Side-chain replacements in a nanobody designed against rubredoxin

Target, a bacterial rubredoxin: MSSAYASASPAAVASEPARWRCPECGWSYDEAQGDRDEGFAPNTRLESFPDDWSCPDCGVRDKRDFERDPEAHTACISNE

Starting nanobody: EVQLVESGGGLVQAGGSLRLSCVASGIQGELYAEAWYRQPPGNERDWVATIRVGGVHTADSVKGRFTVSRDNAKNTLYLQMNSLEPEDTATYYCWDENLRIWGQGTLVTVSS

The site lay mostly in target loops. Numbered sequentially along each chain, binder E97 rested on target R36, binder R52 on target D37 and E38, and binder T50 on target G39. Binder Y37, W47, W95 and W102 covered a patch including target F40, A41, P42 and P50, while binder K63 formed a salt bridge with target D52. All structures and outcomes were computed, and none was tested experimentally. Each step modified the baseline, the best design up to that point.

In step 1, E34->D, R52->H and W95->Y sharply reduced predicted binding. Binder R52 (CDR2) had hydrogen-bonded to the target D37 backbone, and binder W95 (CDR3) had covered target A41 and P42. Smaller side chains may have fallen short, but the variant could not be placed reliably.

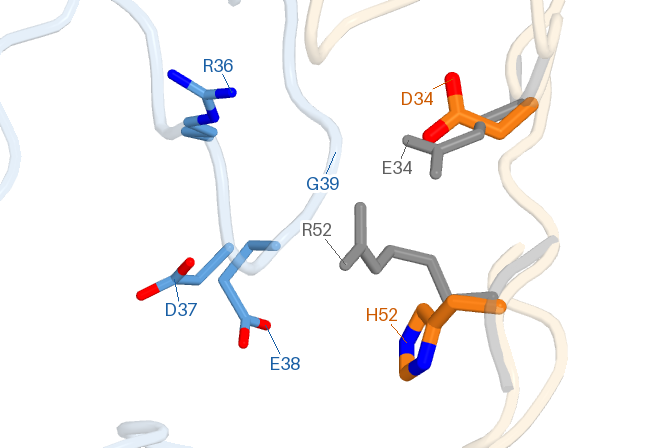
R52->H and E34->D overlaid on the baseline pose near target D37 and E38, with old side chains gray, new ones orange and target residues blue. Here and below, any dashes link polar atoms that lie close in one sampled model; some don't hold up in repeat predictions, and the text doesn't count them.

In step 2, R52->P, W95->Y and E97->D seemed to hurt modelled binding, and the pose was uncertain. Proline lacks arginine's reach and charge, so it probably served the acidic target D37 and E38 poorly.

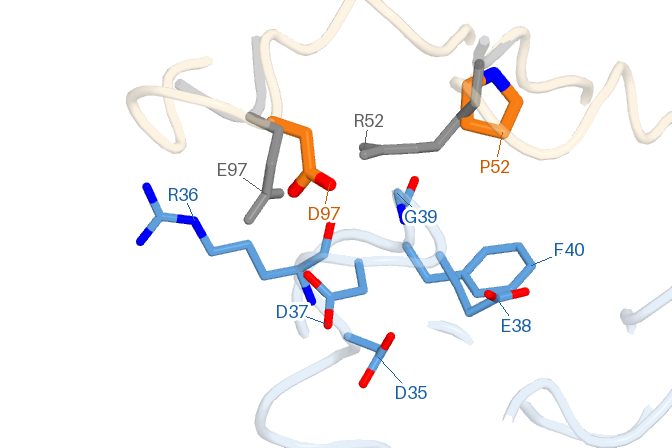
R52->P and E97->D overlaid on the baseline pose near target R36, D37 and E38.

According to the model, T50->H, T58->S and E97->R greatly decreased binding in step 3. No dependable pose emerged, but an arginine in CDR3 could repel target R36, and a histidine in CDR2 could crowd target G39.

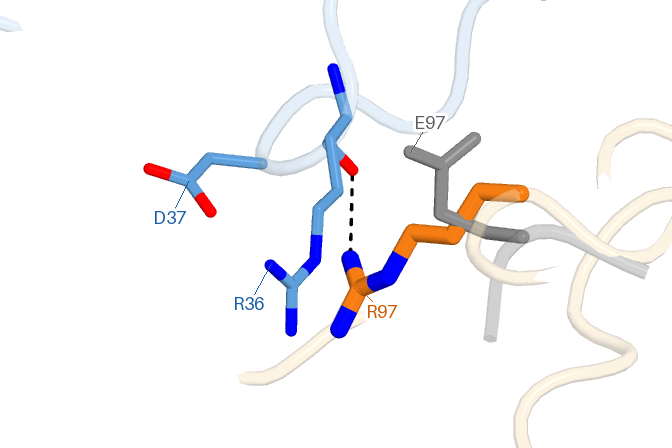
E97->R near target R36 and D37.

Judged against the baseline, T50->Y, R52->W and E97->W conferred much weaker predicted binding in step 4. Their contacts were unresolved. Large rings may have fitted badly along target R36 to G39, where polar side chains had lain.

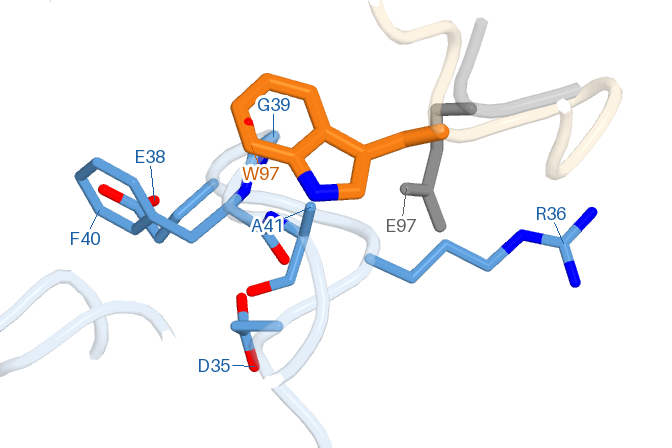
E97->W overlaid on the baseline pose near target R36 and G39.

The step 5 variant, A35->I, W95->R and E97->I, was predicted to bind far worse and found no clear pose. Arginine plausibly made a poor substitute for tryptophan's broad face against the nonpolar target A41 and P42.

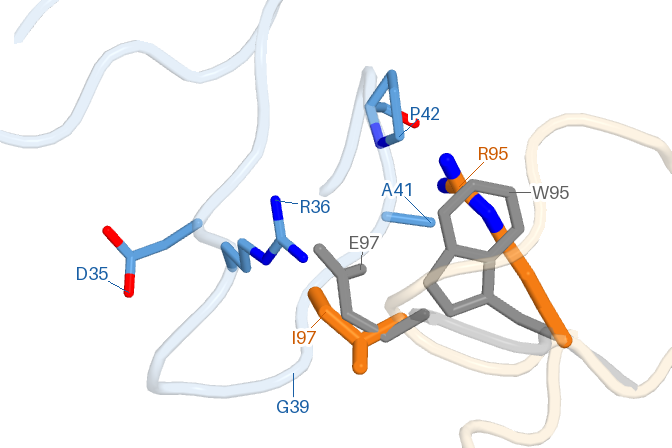
E97->I and W95->R overlaid on the baseline pose near target R36, A41 and P42.

Step 6 evaluated A35->K, R52->Y and T58->V, which badly hurt computed binding. Binder A35 (CDR1) had grazed target G39, perhaps leaving no room for lysine, and tyrosine removed a positive charge beside target E38. The new arrangement was uncertain.

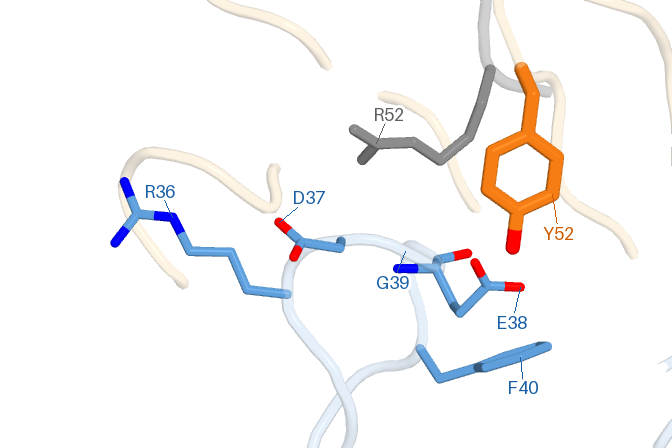
R52->Y overlaid on the baseline pose near target D37 and E38.

The predicted effect of T50->D, T58->A and A59->V in step 7 was a large loss of binding. Of these CDR2 positions, only T50 had made substantial contact, with target G39. Aspartate there may have been repelled by target E38, although no reliable pose showed this.

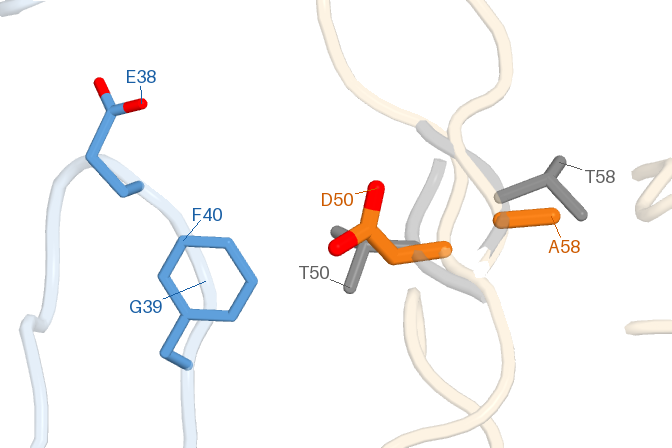
T50->D and T58->A overlaid on the baseline pose near target E38, G39 and F40.

In step 8, E34->G, H57->E and R100->E appeared to hurt modelled binding severely. Binder H57 (CDR2) had only brushed target P50 and W53, binder R100 (CDR3) had brushed target Q33 and P42, and binder E34 (CDR1) had no stable partner. With the variant's pose unresolved, these light contacts did not explain the loss.

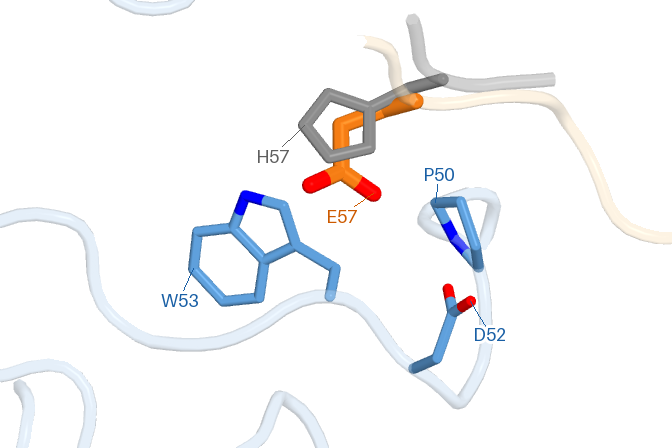
H57->E near target P50, D52 and W53.

According to the model, V53->R, H57->L and R100->Y increased binding in step 9, and this variant became the baseline. Binder L57 settled against target F40 and W53, suggesting that leucine suited this aromatic patch better than the more polar histidine. Binder R53 (CDR2) made no lasting contact, and binder Y100 only skimmed target Q33 and P42. Binder R52 lost its hydrogen bond to target D37 but now formed a salt bridge with target E38. No replacement could be credited alone.

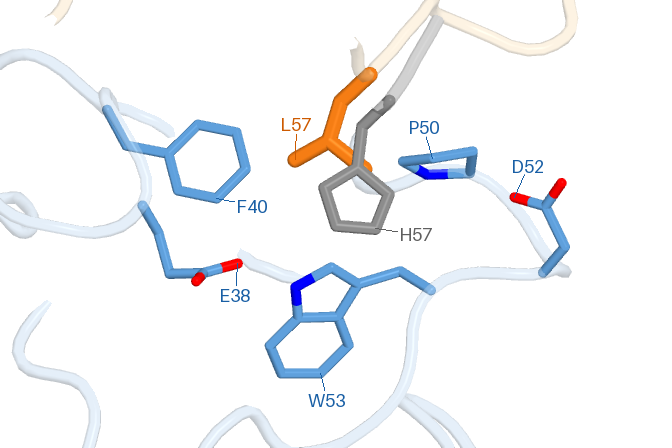
H57->L near target F40, P50 and W53.

Against this new baseline, R52->K, L57->H and T58->N conferred greatly diminished predicted binding in step 10. The pose was uncertain, but restoring histidine probably gave up the packing on target F40 and W53. Keeping a positive charge at binder position 52 did not prevent the loss.

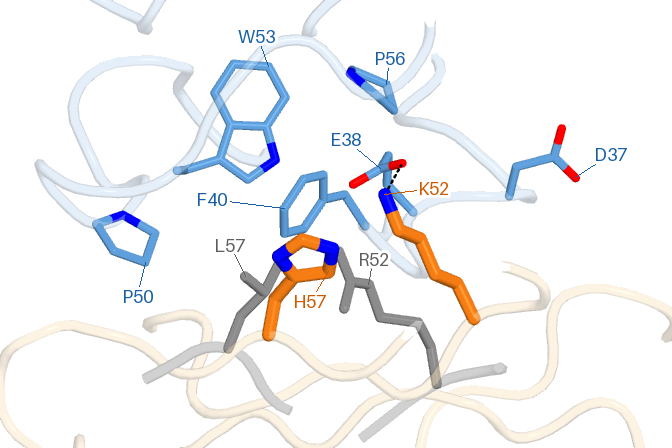
R52->K and L57->H near target E38, F40 and W53.

The step 11 variant, Y32->F, R52->Q and L57->M, was expected to bind much worse and could not be placed with confidence. Binder Y32 (CDR1) had lain against target R36. Although its ring remained and methionine is hydrophobic, neutral glutamine could not retain the salt bridge to target E38, one possible cause.

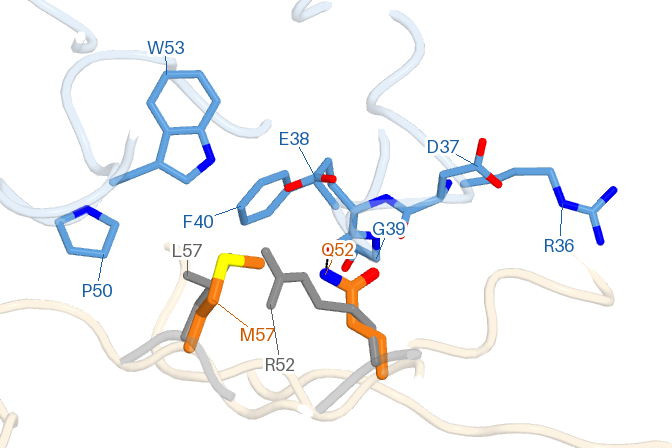
L57->M and R52->Q near target E38, F40 and W53.

Step 12 evaluated Y32->W, R52->G and Y100->D, which strongly hurt predicted binding. Binder W32 lost the contact with target R36, binder G52 lost the salt bridge to target E38, and binder D100 only grazed target P42. A looser hold on this charged loop was the likely reason.

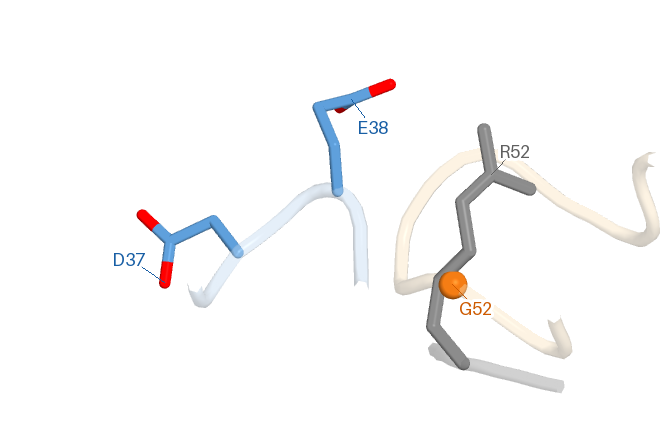
R52->G near target D37 and E38.

In step 13, T50->H, E97->L and Y100->H steeply reduced computed binding and left the pose unsettled. In the baseline, binder T50 hydrogen-bonded to the target G39 backbone, and binder E97 lay against target R36 and G39. A bulkier histidine and a nonpolar leucine may have disrupted this close polar fit.

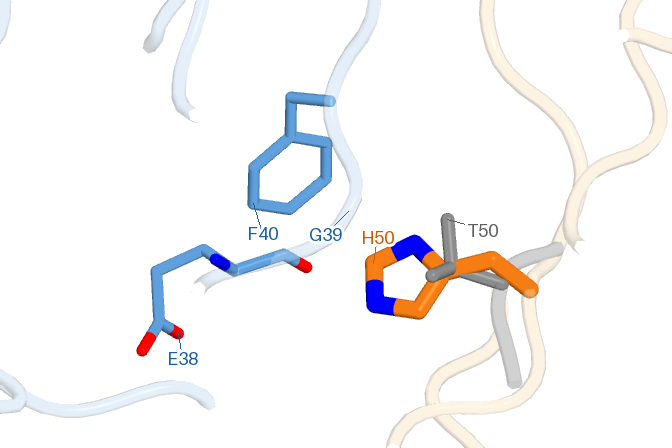
T50->H near target E38, G39 and F40.

In step 14, Y32->H, A35->Q and Y100->T seemed very harmful to modelled binding. The new contacts were unclear, but histidine may have covered target R36 less well than tyrosine, and glutamine may have crowded target G39.

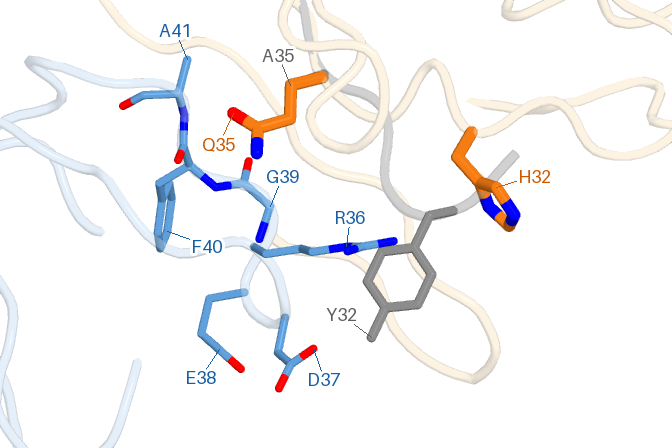
A35->Q and Y32->H overlaid on the baseline pose near target R36 and G39.

According to the model, L57->G, T58->I and N98->A greatly decreased binding in step 15, with no trustworthy pose. Glycine offered no side chain to target F40 and W53, and alanine may have cost the hydrogen bond from binder N98 (CDR3) to target R36.

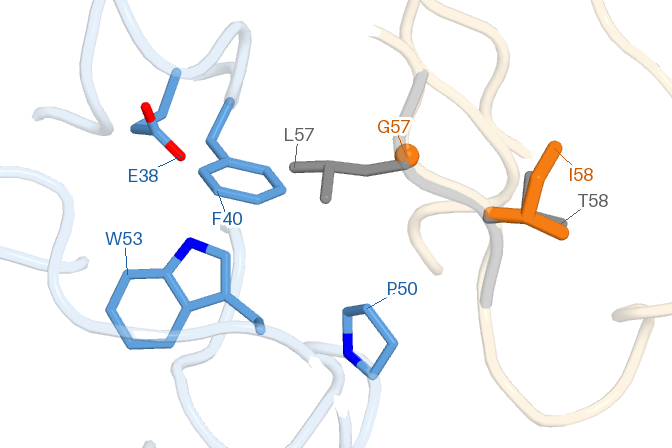
L57->G and T58->I overlaid on the baseline pose near target F40, P50 and W53.

Relative to the baseline, A33->S, R52->T and L57->N conferred far weaker predicted binding in step 16. Binder A33 (CDR1) had only skimmed target R36 and G39. Although the pose was unresolved, losing both the charge facing target E38 and the hydrophobic group facing target F40 seemed the likelier explanation.

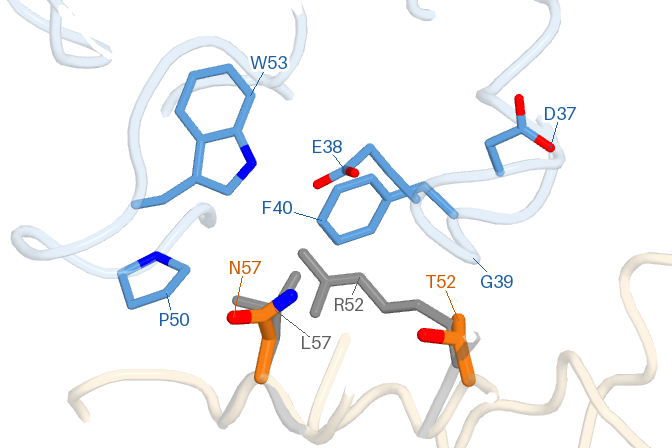
L57->N and R52->T overlaid on the baseline pose near target E38, F40 and W53.

The step 17 variant, A33->Y, L57->D and Y100->W, was predicted to bind far worse and had no reliable placement. Burying aspartate against target F40 and W53 would probably be costly, and the larger rings may have added crowding.

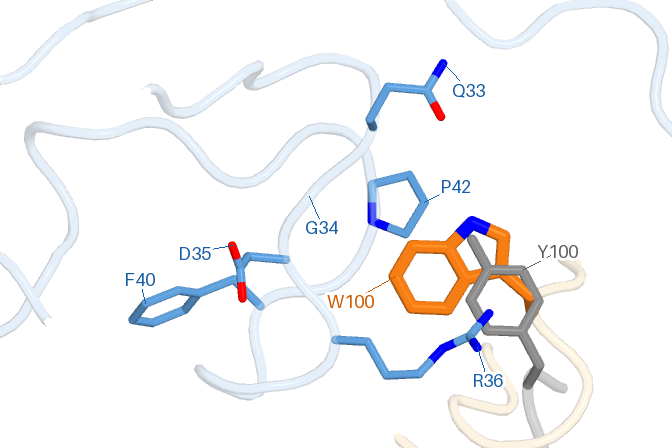
Y100->W near target Q33, R36 and P42.

Step 18 evaluated E30->D, T58->E and E97->S, which helped predicted binding and were kept. Binder S97 stayed against target R36 and gained a hydrogen bond to its backbone. Binder N98 added a backbone hydrogen bond to the same residue, and binder W95 extended onto target G39 and F40, although binder Y37 and W47 lost packing on target T44 and S48, respectively. Binder D30 (CDR1) had no stable contact, and binder E58 still only brushed target P50. The small serine may have let CDR3 approach more closely, but it was not tested alone.

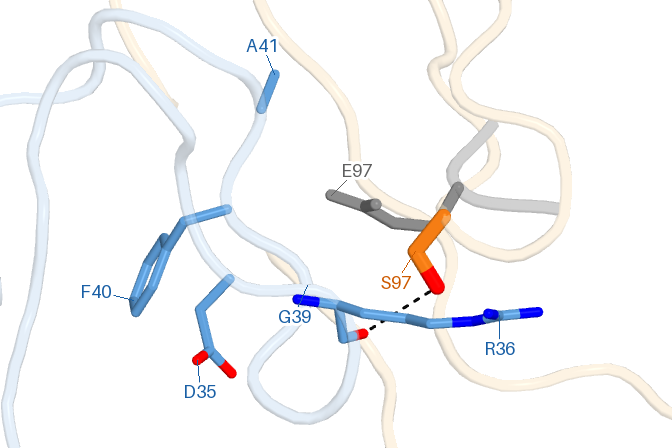
E97->S near target R36, G39 and F40.

The step 18 design was the best overall, carrying E30->D, V53->R, H57->L, T58->E, E97->S and R100->Y. It was predicted to bind far better than the start, with a confidently modelled interface in which binder Y100 now lay against target R36 and P42 and hydrogen-bonded to the R36 backbone.

Final nanobody: EVQLVESGGGLVQAGGSLRLSCVASGIQGDLYAEAWYRQPPGNERDWVATIRRGGVLEADSVKGRFTVSRDNAKNTLYLQMNSLEPEDTATYYCWDSNLYIWGQGTLVTVSS

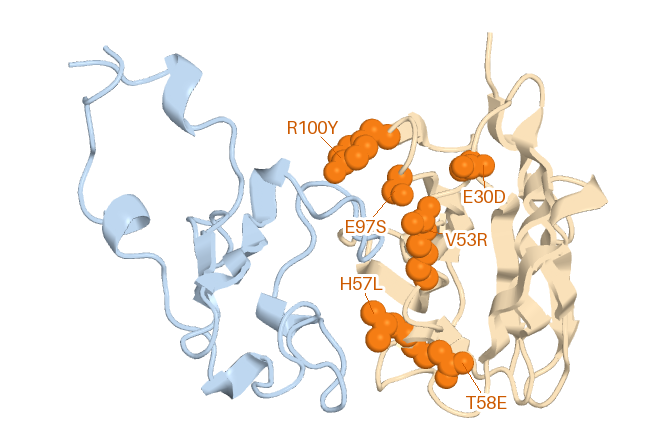
The final complex, with the target pale blue, the binder pale orange and side chains differing from the start as orange spheres.

The predictions favored a binder that closely followed the target loop from R36 to P42. Binder Y32, S97, N98 and Y100 surrounded target R36 with aromatic packing and hydrogen bonds, binder R52 paired with target E38, and the small, polar binder T50 met the target G39 backbone. On the nonpolar surfaces, they favored tryptophan at binder position 95 over target G39 to P42 and leucine at binder position 57 against target F40 and W53. Binder framework residues Y37, W47, D60, K63 and W102 completed the interface but were never varied.

Because replacements always came in groups, what to avoid remained an inference. The predictions disfavored every variant that replaced binder T50, R52, W95 or Y32, exchanged L57 once it was present, enlarged binder A33 or A35, or put a positive or bulky hydrophobic side chain at binder position 97.